# Editing a nanobody against malonate decarboxylase acyl carrier protein

An exposed strand lined with glutamates poses a mixed chemical problem. Its backbone offers hydrogen bonds only to a well-aligned partner, its carboxylates are costly to take out of water, and the hydrophobic side chains among them call for a different kind of contact. The malonate decarboxylase acyl carrier protein from Pseudomonadota presented such a strand, with a helix beside it, to the nanobody varied here. All structures and binding effects were computed rather than measured.

Target sequence: MEILEFEFKAGAPATQRCLVGCVGSGDLEVLMEPNVDGVLSVQVTTSVDGSEARWQNLFERMFAESLYPAMKLEINDFGATPGVVRLRIEQGLEEMGHA

Starting nanobody: EVQLVESGGGLVQPGGSLRLSCAASGRTFDVNAYAWYRQAPGKGRELVAGIFSSGRTVYADSVKGRFTISRDNAKNTLYLQMNSLRPEDTAVYYCVASTQGFISSSPHGDKYFDYWGQGTLVTVSS

Co-folded model of the target and the binder:
Amino acid sequence: MEILEFEFKAGAPATQRCLVGCVGSGDLEVLMEPNVDGVLSVQVTTSVDGSEARWQNLFERMFAESLYPAMKLEINDFGATPGVVRLRIEQGLEEMGHA
Amino acid sequence: EVQLVESGGGLVQPGGSLRLSCAASGRTFDVNAYAWYRQAPGKGRELVAGIFSSGRTVYADSVKGRFTISRDNAKNTLYLQMNSLRPEDTAVYYCVASTQGFISSSPHGDKYFDYWGQGTLVTVSS
Repeated sequence: MEILEFEFKAGAPATQRCLVGCVGSGDLEVLMEPNVDGVLSVQVTTSVDGSEARWQNLFERMFAESLYPAMKLEINDFGATPGVVRLRIEQGLEEMGHA
Repeated sequence: EVQLVESGGGLVQPGGSLRLSCAASGRTFDVNAYAWYRQAPGKGRELVAGIFSSGRTVYADSVKGRFTISRDNAKNTLYLQMNSLRPEDTAVYYCVASTQGFISSSPHGDKYFDYWGQGTLVTVSS
């Protein structure tokens, strides 16, 4: 398992905690929590070696130019595509009332 | 254009301590991650510790509990406090910086750091 750490600028802290995805049937699980430090931090634990560029490219596109709520994202990945990752994060934001 | 200059390397006995310093200059407000990498003879570069602009830290498993990364923002200086040193810690230690907020523990993570110091040698030997 490889661990990847990201940090991006963010807006106001998220207001609640959310867990999306499924370990048993999905390729990815995302825990989303408010971040009082005022940043968007992401930790990815992945079973897919050598995937750094795909994660970096995805999150750069999502977070570098857009102001998401300040959150901690803890991602357990079992081979999700970038599209699935994006959909799970957007699902969690919608459930928390930020979408 | 970020310049990084390491200091504090040297010879130390097993169980000893050293503190490495890294002076950063230039366009440092653009930096979103600093780290220490090391390279032992005949081996690849590996992450030792990293710190984001927020102050959040990351450590390699091999140094967790023994090494502490810190930063003095007023002095633009990065530190690595190394305690309980072992012979396997012998390496050239590099101060590195990136304009991206990304730190990877993988063997290829070093490619995401744009700025590298010249390195300081740490030798742990009895």

Numbering is sequential along each chain, with no antibody scheme, and residues belong to the binder unless labelled as the target's. At the start, CDR3 paired its backbone with target I3, E5 and E7 and reached the helix at target E52, A53 and Q56. CDR2 met the acidic side chains of target E5 and E7. Each round edited the current lead, meaning the best design so far.

Round 1. G101A and S106M were made in CDR3. G101 had paired with the backbone of target E7, while S106 lay against target E2 and hydrogen bonded to target E52. The prediction was that these edits greatly weakened binding, so the start remained the current lead. No reliable complex emerged. A methyl group at 101 may have disturbed the loop, or methionine may have fitted poorly into an acidic spot.

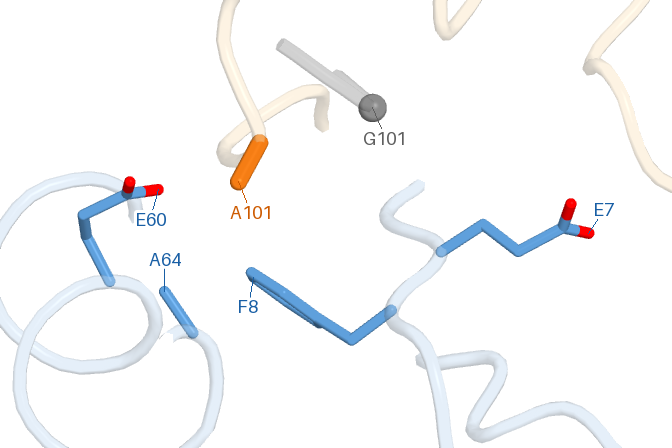
G101A laid onto the earlier pose near target E7, F8, E60 and A64, with the old side chain gray, the new one orange and target residues blue. Throughout, dashed lines are the polar contacts of just the one model drawn; some don't hold up in repeat predictions, and the text doesn't count them.

Round 2. S54N changed a CDR2 serine that hydrogen bonded to target E7 and touched target V39. F102R replaced a CDR3 ring nestled among target L4, F6, E52 and Q56. Per the model, the pair probably lowered affinity sharply. The variant could not be placed with confidence. Arginine can complement an acidic surface, but here it may have been a poor substitute for a ring beside leucine and phenylalanine.

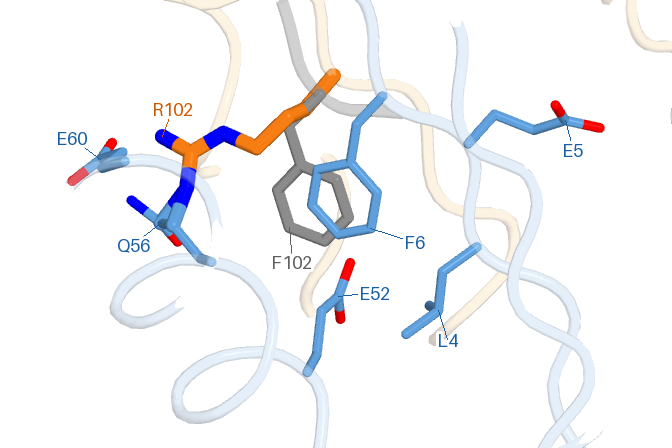
F102R with target L4, F6, E52 and Q56.

Round 3. R56N and S105T came next. In CDR2, R56 had formed salt bridges with target E5 and E7, bonded to the backbone of target F6 and touched target S41. In CDR3, S105 bonded to the backbone of target I3. Under these edits, predicted affinity moved downward. T105 kept the serine's bonds and N56 hydrogen bonded to target E7 and D37, but the salt bridges disappeared, as did the backbone bond between S54 and target E7. Lost charge pairing was the likelier cause.

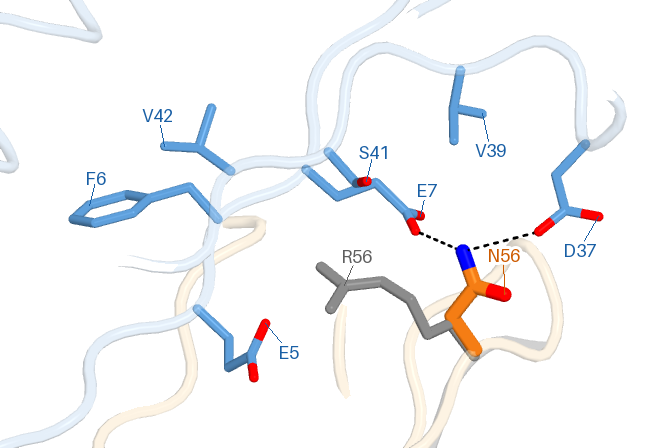
R56N with target E5, F6, E7, D37 and S41.

Round 4. N32A altered a CDR1 residue with no lasting target contact, and S53R a CDR2 residue that only grazed target E7. The calculations indicated that the pair favored complex formation, and it became the current lead. A32 still made no lasting contact and R53 still only grazed target E7, so the contacts did not explain the gain. Longer-range attraction between arginine and the acidic strand was one possibility.

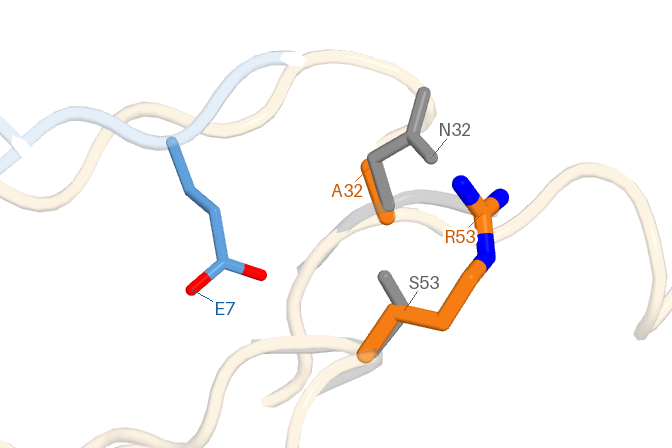
S53R and N32A with target E7.

Round 5. R56K and F102K put lysine in place of the arginine bridging target E5 and E7 and the ring covering target L4 and F6. Predicted binding afterward was, tentatively, much reduced. The model found no dependable arrangement. Lysine keeps arginine's charge but lacks its flat array of hydrogen bond donors, and it offers little of a ring's broad surface, so either edit could have been responsible.

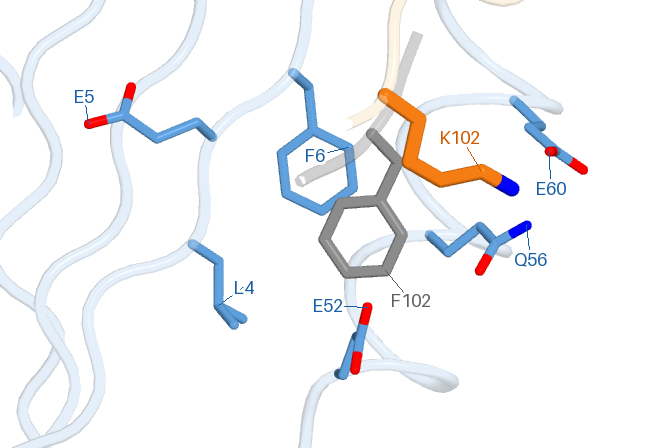
F102K among target L4, F6, E52 and Q56.

Round 6. F52L changed the CDR2 ring lying along target E5, F6 and E7, and G101R added a long side chain where the backbone paired with target E7. The variant's modelled affinity seemed far lower than that of the current lead. Its binding geometry was unresolved. Both edits converged on the same stretch of strand, where reduced packing or crowding could have loosened the fit.

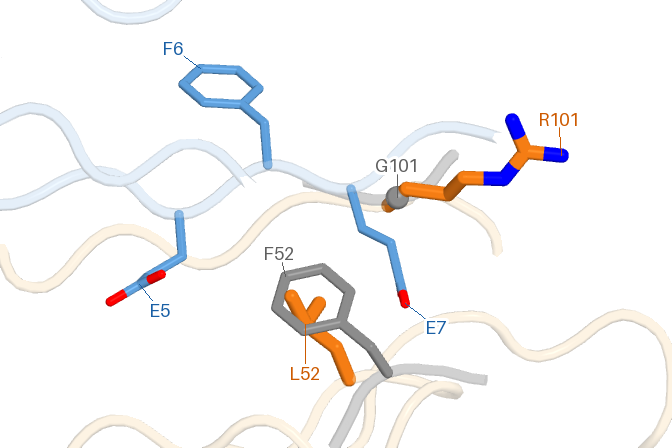
F52L and G101R beside target E5, F6 and E7.

Round 7. R56L placed a hydrocarbon where arginine had paired with target E5 and E7, and G101W placed an indole on the backbone bonded to target E7. The computed verdict was that binding weakened greatly. No credible complex was obtained. Leucine could not have compensated the carboxylates, and tryptophan may have been hard to accommodate in the paired loop.

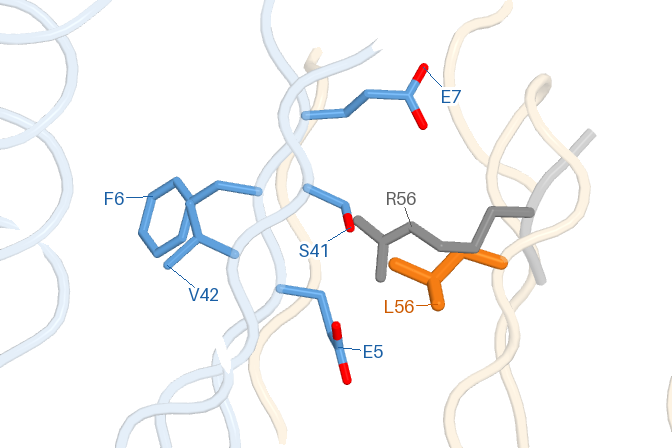
R56L near target E5, F6, E7 and S41.

Round 8. F102Q made the residue between target L4, F6, E52 and Q56 polar, while H108R changed a CDR3 histidine that brushed target E52. The calculations indicated that the pair disfavored complex formation. Q102 touched target F6 and hydrogen bonded to target Q56, which lost its bond to Q100. R108 formed salt bridges with target E2 and E52, and S104 gained a bond to target E52. These polar additions apparently did not make up for the ring's wider packing.

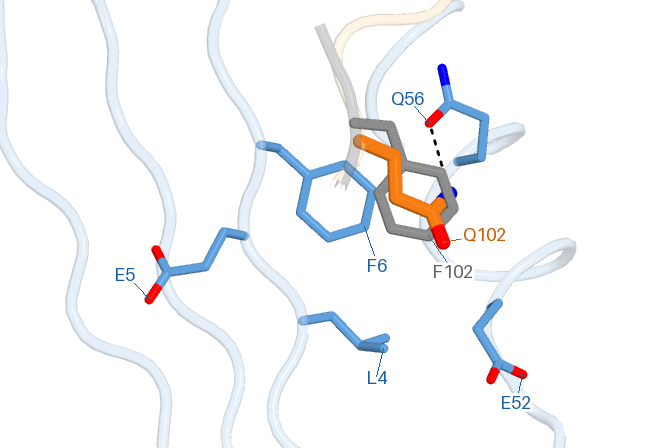
F102Q with target L4, F6, E52 and Q56.

Round 9. V58T added a hydroxyl to a CDR2 position resting on target E5, and G101N replaced the glycine paired with target E7. Modelled binding afterward was reduced, tentatively. T58 gained a hydrogen bond to target E5 and N101 kept the backbone pairing. However, S54 lost its backbone bond with target E7, and F102 lost contact with target Q56. Asparagine can adopt some backbone shapes typical of glycine, which may have preserved the pairing while its bulk shifted the neighbors.

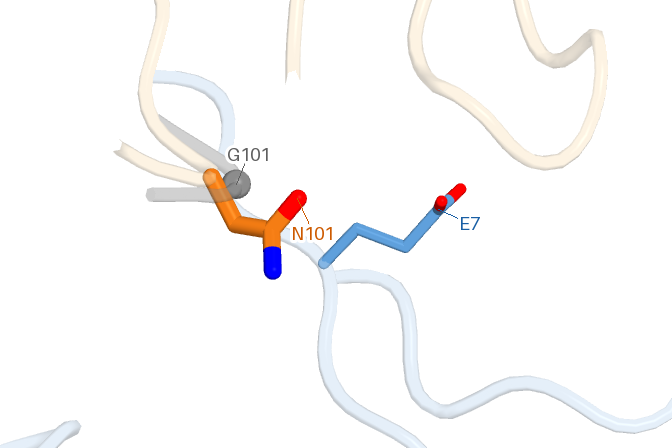
G101N next to target E7.

Round 10. F102V shortened the side chain spanning target L4, F6, E52 and Q56, and S104E changed a CDR3 serine in light contact with target I3, L4 and E52. Per the model, the edits probably lowered affinity by a wide margin. The binder had no well-defined position. Valine may have been too short to reach both strand and helix, and the new glutamate risked repulsion from target E52.

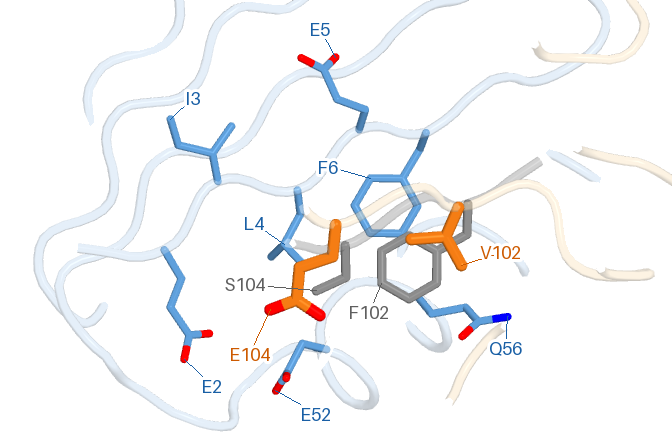
F102V and S104E with target I3, L4, F6, E52 and Q56.

Round 11. S54G removed a hydroxyl bonded to target E7, and P107E replaced a CDR3 proline that skimmed target E2. Under these edits, predicted affinity hardly moved, and the current lead was kept. G54 retained the backbone bond with target E7, while E107 made no lasting contact. R56 lost its salt bridge to target E7, and S106 its packing against target E2. The contacts did not explain why these losses cost so little.

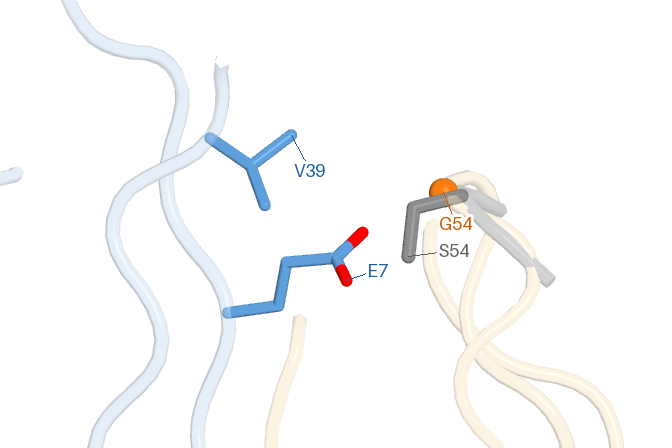
S54G beside target E7 and V39.

Round 12. S104H and S105N enlarged adjacent serines, the first lightly touching target I3, L4 and E52 and the second bonded to the backbone of target I3. The variant's computed affinity seemed lower than that of the current lead. H104 settled against target L4, F6 and E52, and Y112 reached target Q56, but F102 lost target L4 and E52 and S106 lost its bond to target E52. N105 kept only the backbone pairing. Histidine appeared to compete with F102 for the same surface.

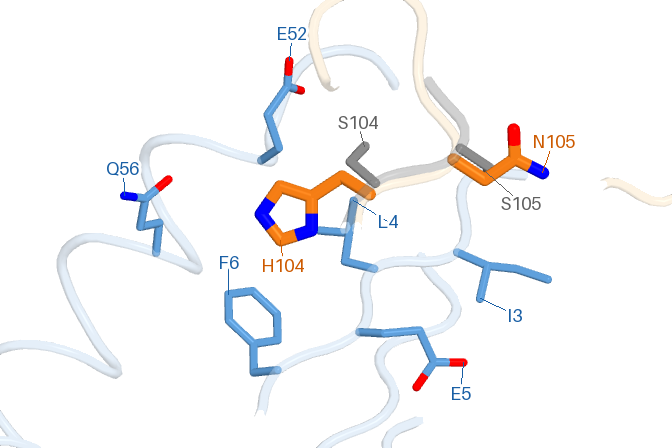
S104H and S105N with target I3, L4, F6 and E52.

Round 13. R53P and S54D changed neighboring CDR2 residues, of which R53 had grazed target E7 and S54 had hydrogen bonded to it. The prediction was that binding became much weaker. No trustworthy complex was available to inspect. The pair removed a positive charge and added a negative one beside a glutamate, and proline may also have bent the loop.

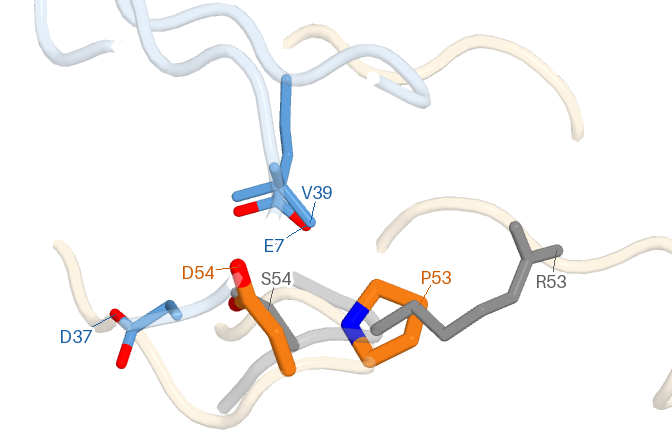
S54D and R53P laid onto the earlier pose, with target E7, D37 and V39.

Round 14. S54D, again replacing the serine bonded to target E7, was combined with I103R at the CDR3 position paired with the backbone of target E5. Per the model, this probably cut affinity severely. The binding mode was uncertain. Repulsion between D54 and target E7 would fit both this round and the previous one, although arginine could also have upset the strand pairing.

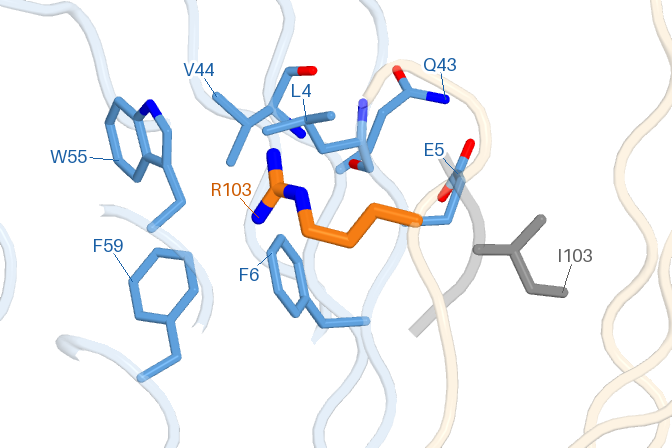
I103R laid onto the earlier pose, with target L4, E5, F6, W55 and F59.

Round 15. S105A removed the hydroxyl from a serine bonded through both side chain and backbone to target I3. D114E lengthened a CDR3 residue with no persistent target contact. Under these edits, predicted affinity moved upward, and the variant became the current lead. A105 only brushed target I3, without the earlier hydrogen bonds, and E114 made no steady contact. The contacts left the gain unexplained, but suggested that the hydroxyl was dispensable.

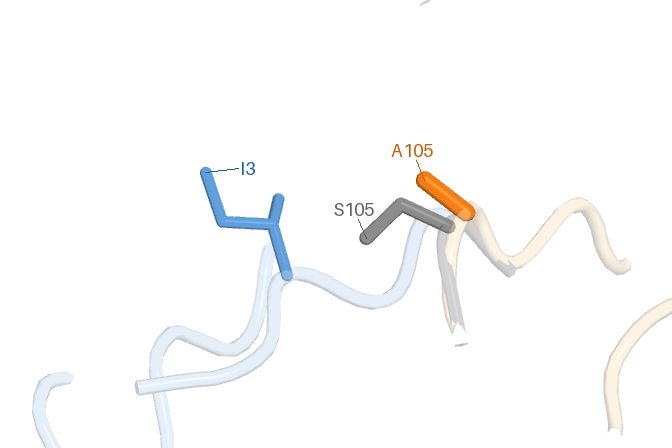
S105A next to target I3.

Round 16. R53N neutralized the arginine at the edge of target E7, and F102V again shortened the side chain among target L4, F6, E52 and Q56. The calculations indicated that the pair strongly disfavored complex formation. The model could not settle on a placement. Valine at 102 had now fared badly with different partner edits, which pointed to the missing ring without isolating it.

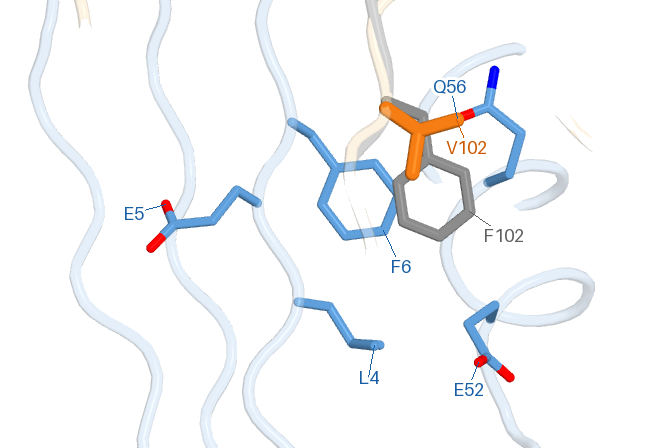
F102V among target L4, F6, E52 and Q56.

Round 17. R53E reversed the charge near target E7, and F102K put lysine in the ring's place against target L4, F6, E52 and Q56. Expected binding afterward was, tentatively, far poorer. No convincing complex formed in the model. Repulsion from the acidic strand and lost aromatic packing were both plausible causes.

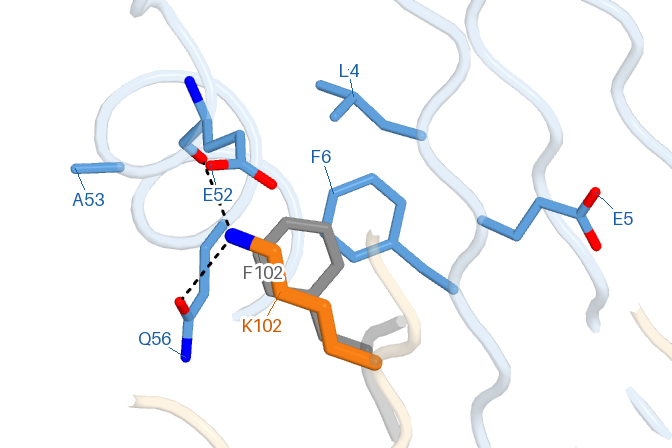
F102K with target L4, F6, E52, A53 and Q56.

Round 18. F52Y added a hydroxyl to the ring lying along target E5, F6 and E7, and G109R replaced a CDR3 glycine with no regular target contact. The variant's predicted affinity seemed far lower than that of the current lead. Its contacts could not be assigned reliably. The hydroxyl may have lacked room, or CDR3 may have needed glycine at 109 to hold its shape.

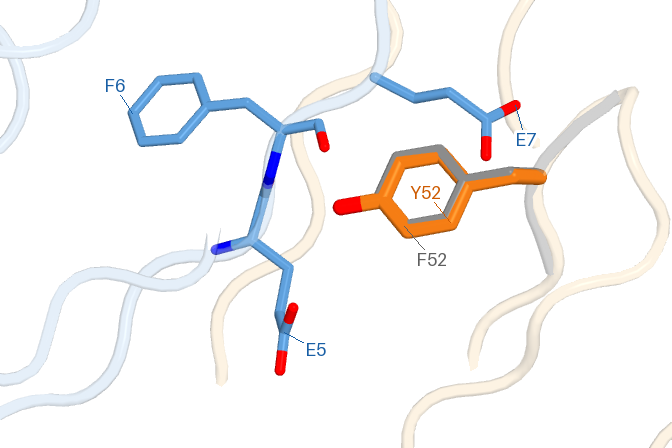
F52Y laid onto the earlier pose, with target E5, F6 and E7.

Round 19. A105L enlarged the alanine brushing target I3. Y112F removed the hydroxyl from a CDR3 tyrosine that rested on target E52 and bonded to the backbone of target A53. The prediction was that the pair strengthened binding, and it became the current lead. L105 packed against target I3 and regained the backbone pairing, while F112 lay against target E52, A53 and Q56. Added nonpolar contact at either position could have explained the gain.

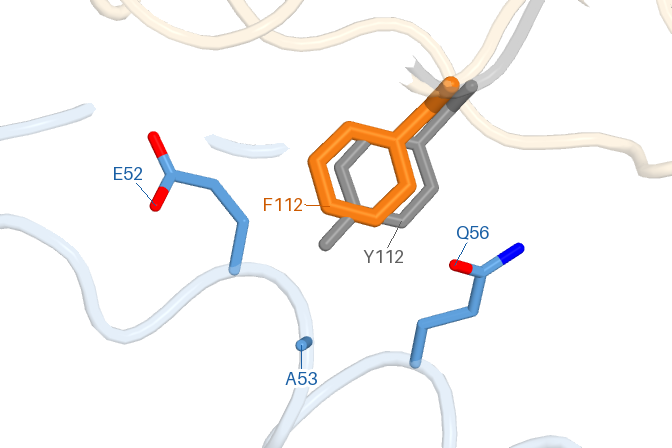
Y112F beside target E52, A53 and Q56.

The round 19 variant was the best overall, with predicted binding far better than that of the start. It carried N32A, S53R, S105L (by way of alanine), Y112F and D114E.

Final nanobody: EVQLVESGGGLVQPGGSLRLSCAASGRTFDVAAYAWYRQAPGKGRELVAGIFRSGRTVYADSVKGRFTISRDNAKNTLYLQMNSLRPEDTAVYYCVASTQGFISLSPHGDKFFEYWGQGTLVTVSS

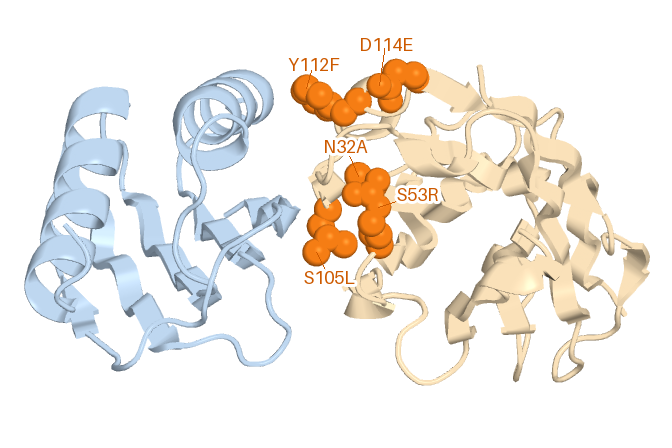
The whole final complex, with the target pale blue, the binder pale orange and side chains that differ from the start as orange spheres.

Because edits came in pairs, preferences at single positions remained inferences. Overall, the predictions favored a CDR3 backbone paired through positions 101, 103 and 105 with target E7, E5 and I3. They favored glycine at 101, phenylalanine at 102 to span strand and helix, retention of isoleucine at 103, and a small residue at 104 that left the ring room. Leucine at 105 and phenylalanine at 112 together suited target I3 and the helix, while Q100 and S106 supplied hydrogen bonds to target Q56 and E52.

In CDR2, the predictions favored phenylalanine at 52 and valine at 58 along the strand, a small neutral residue at 54, and arginine at 56 to engage target E5 and E7, perhaps helped by arginine at 53. They disfavored variants with acidic residues at 53, 54 or 104, any tested side chain at 101, or any tested replacement of F102 or R56. Even on this acidic target, the predictions favored keeping the aromatic packing and backbone pairing over adding salt bridges at their expense.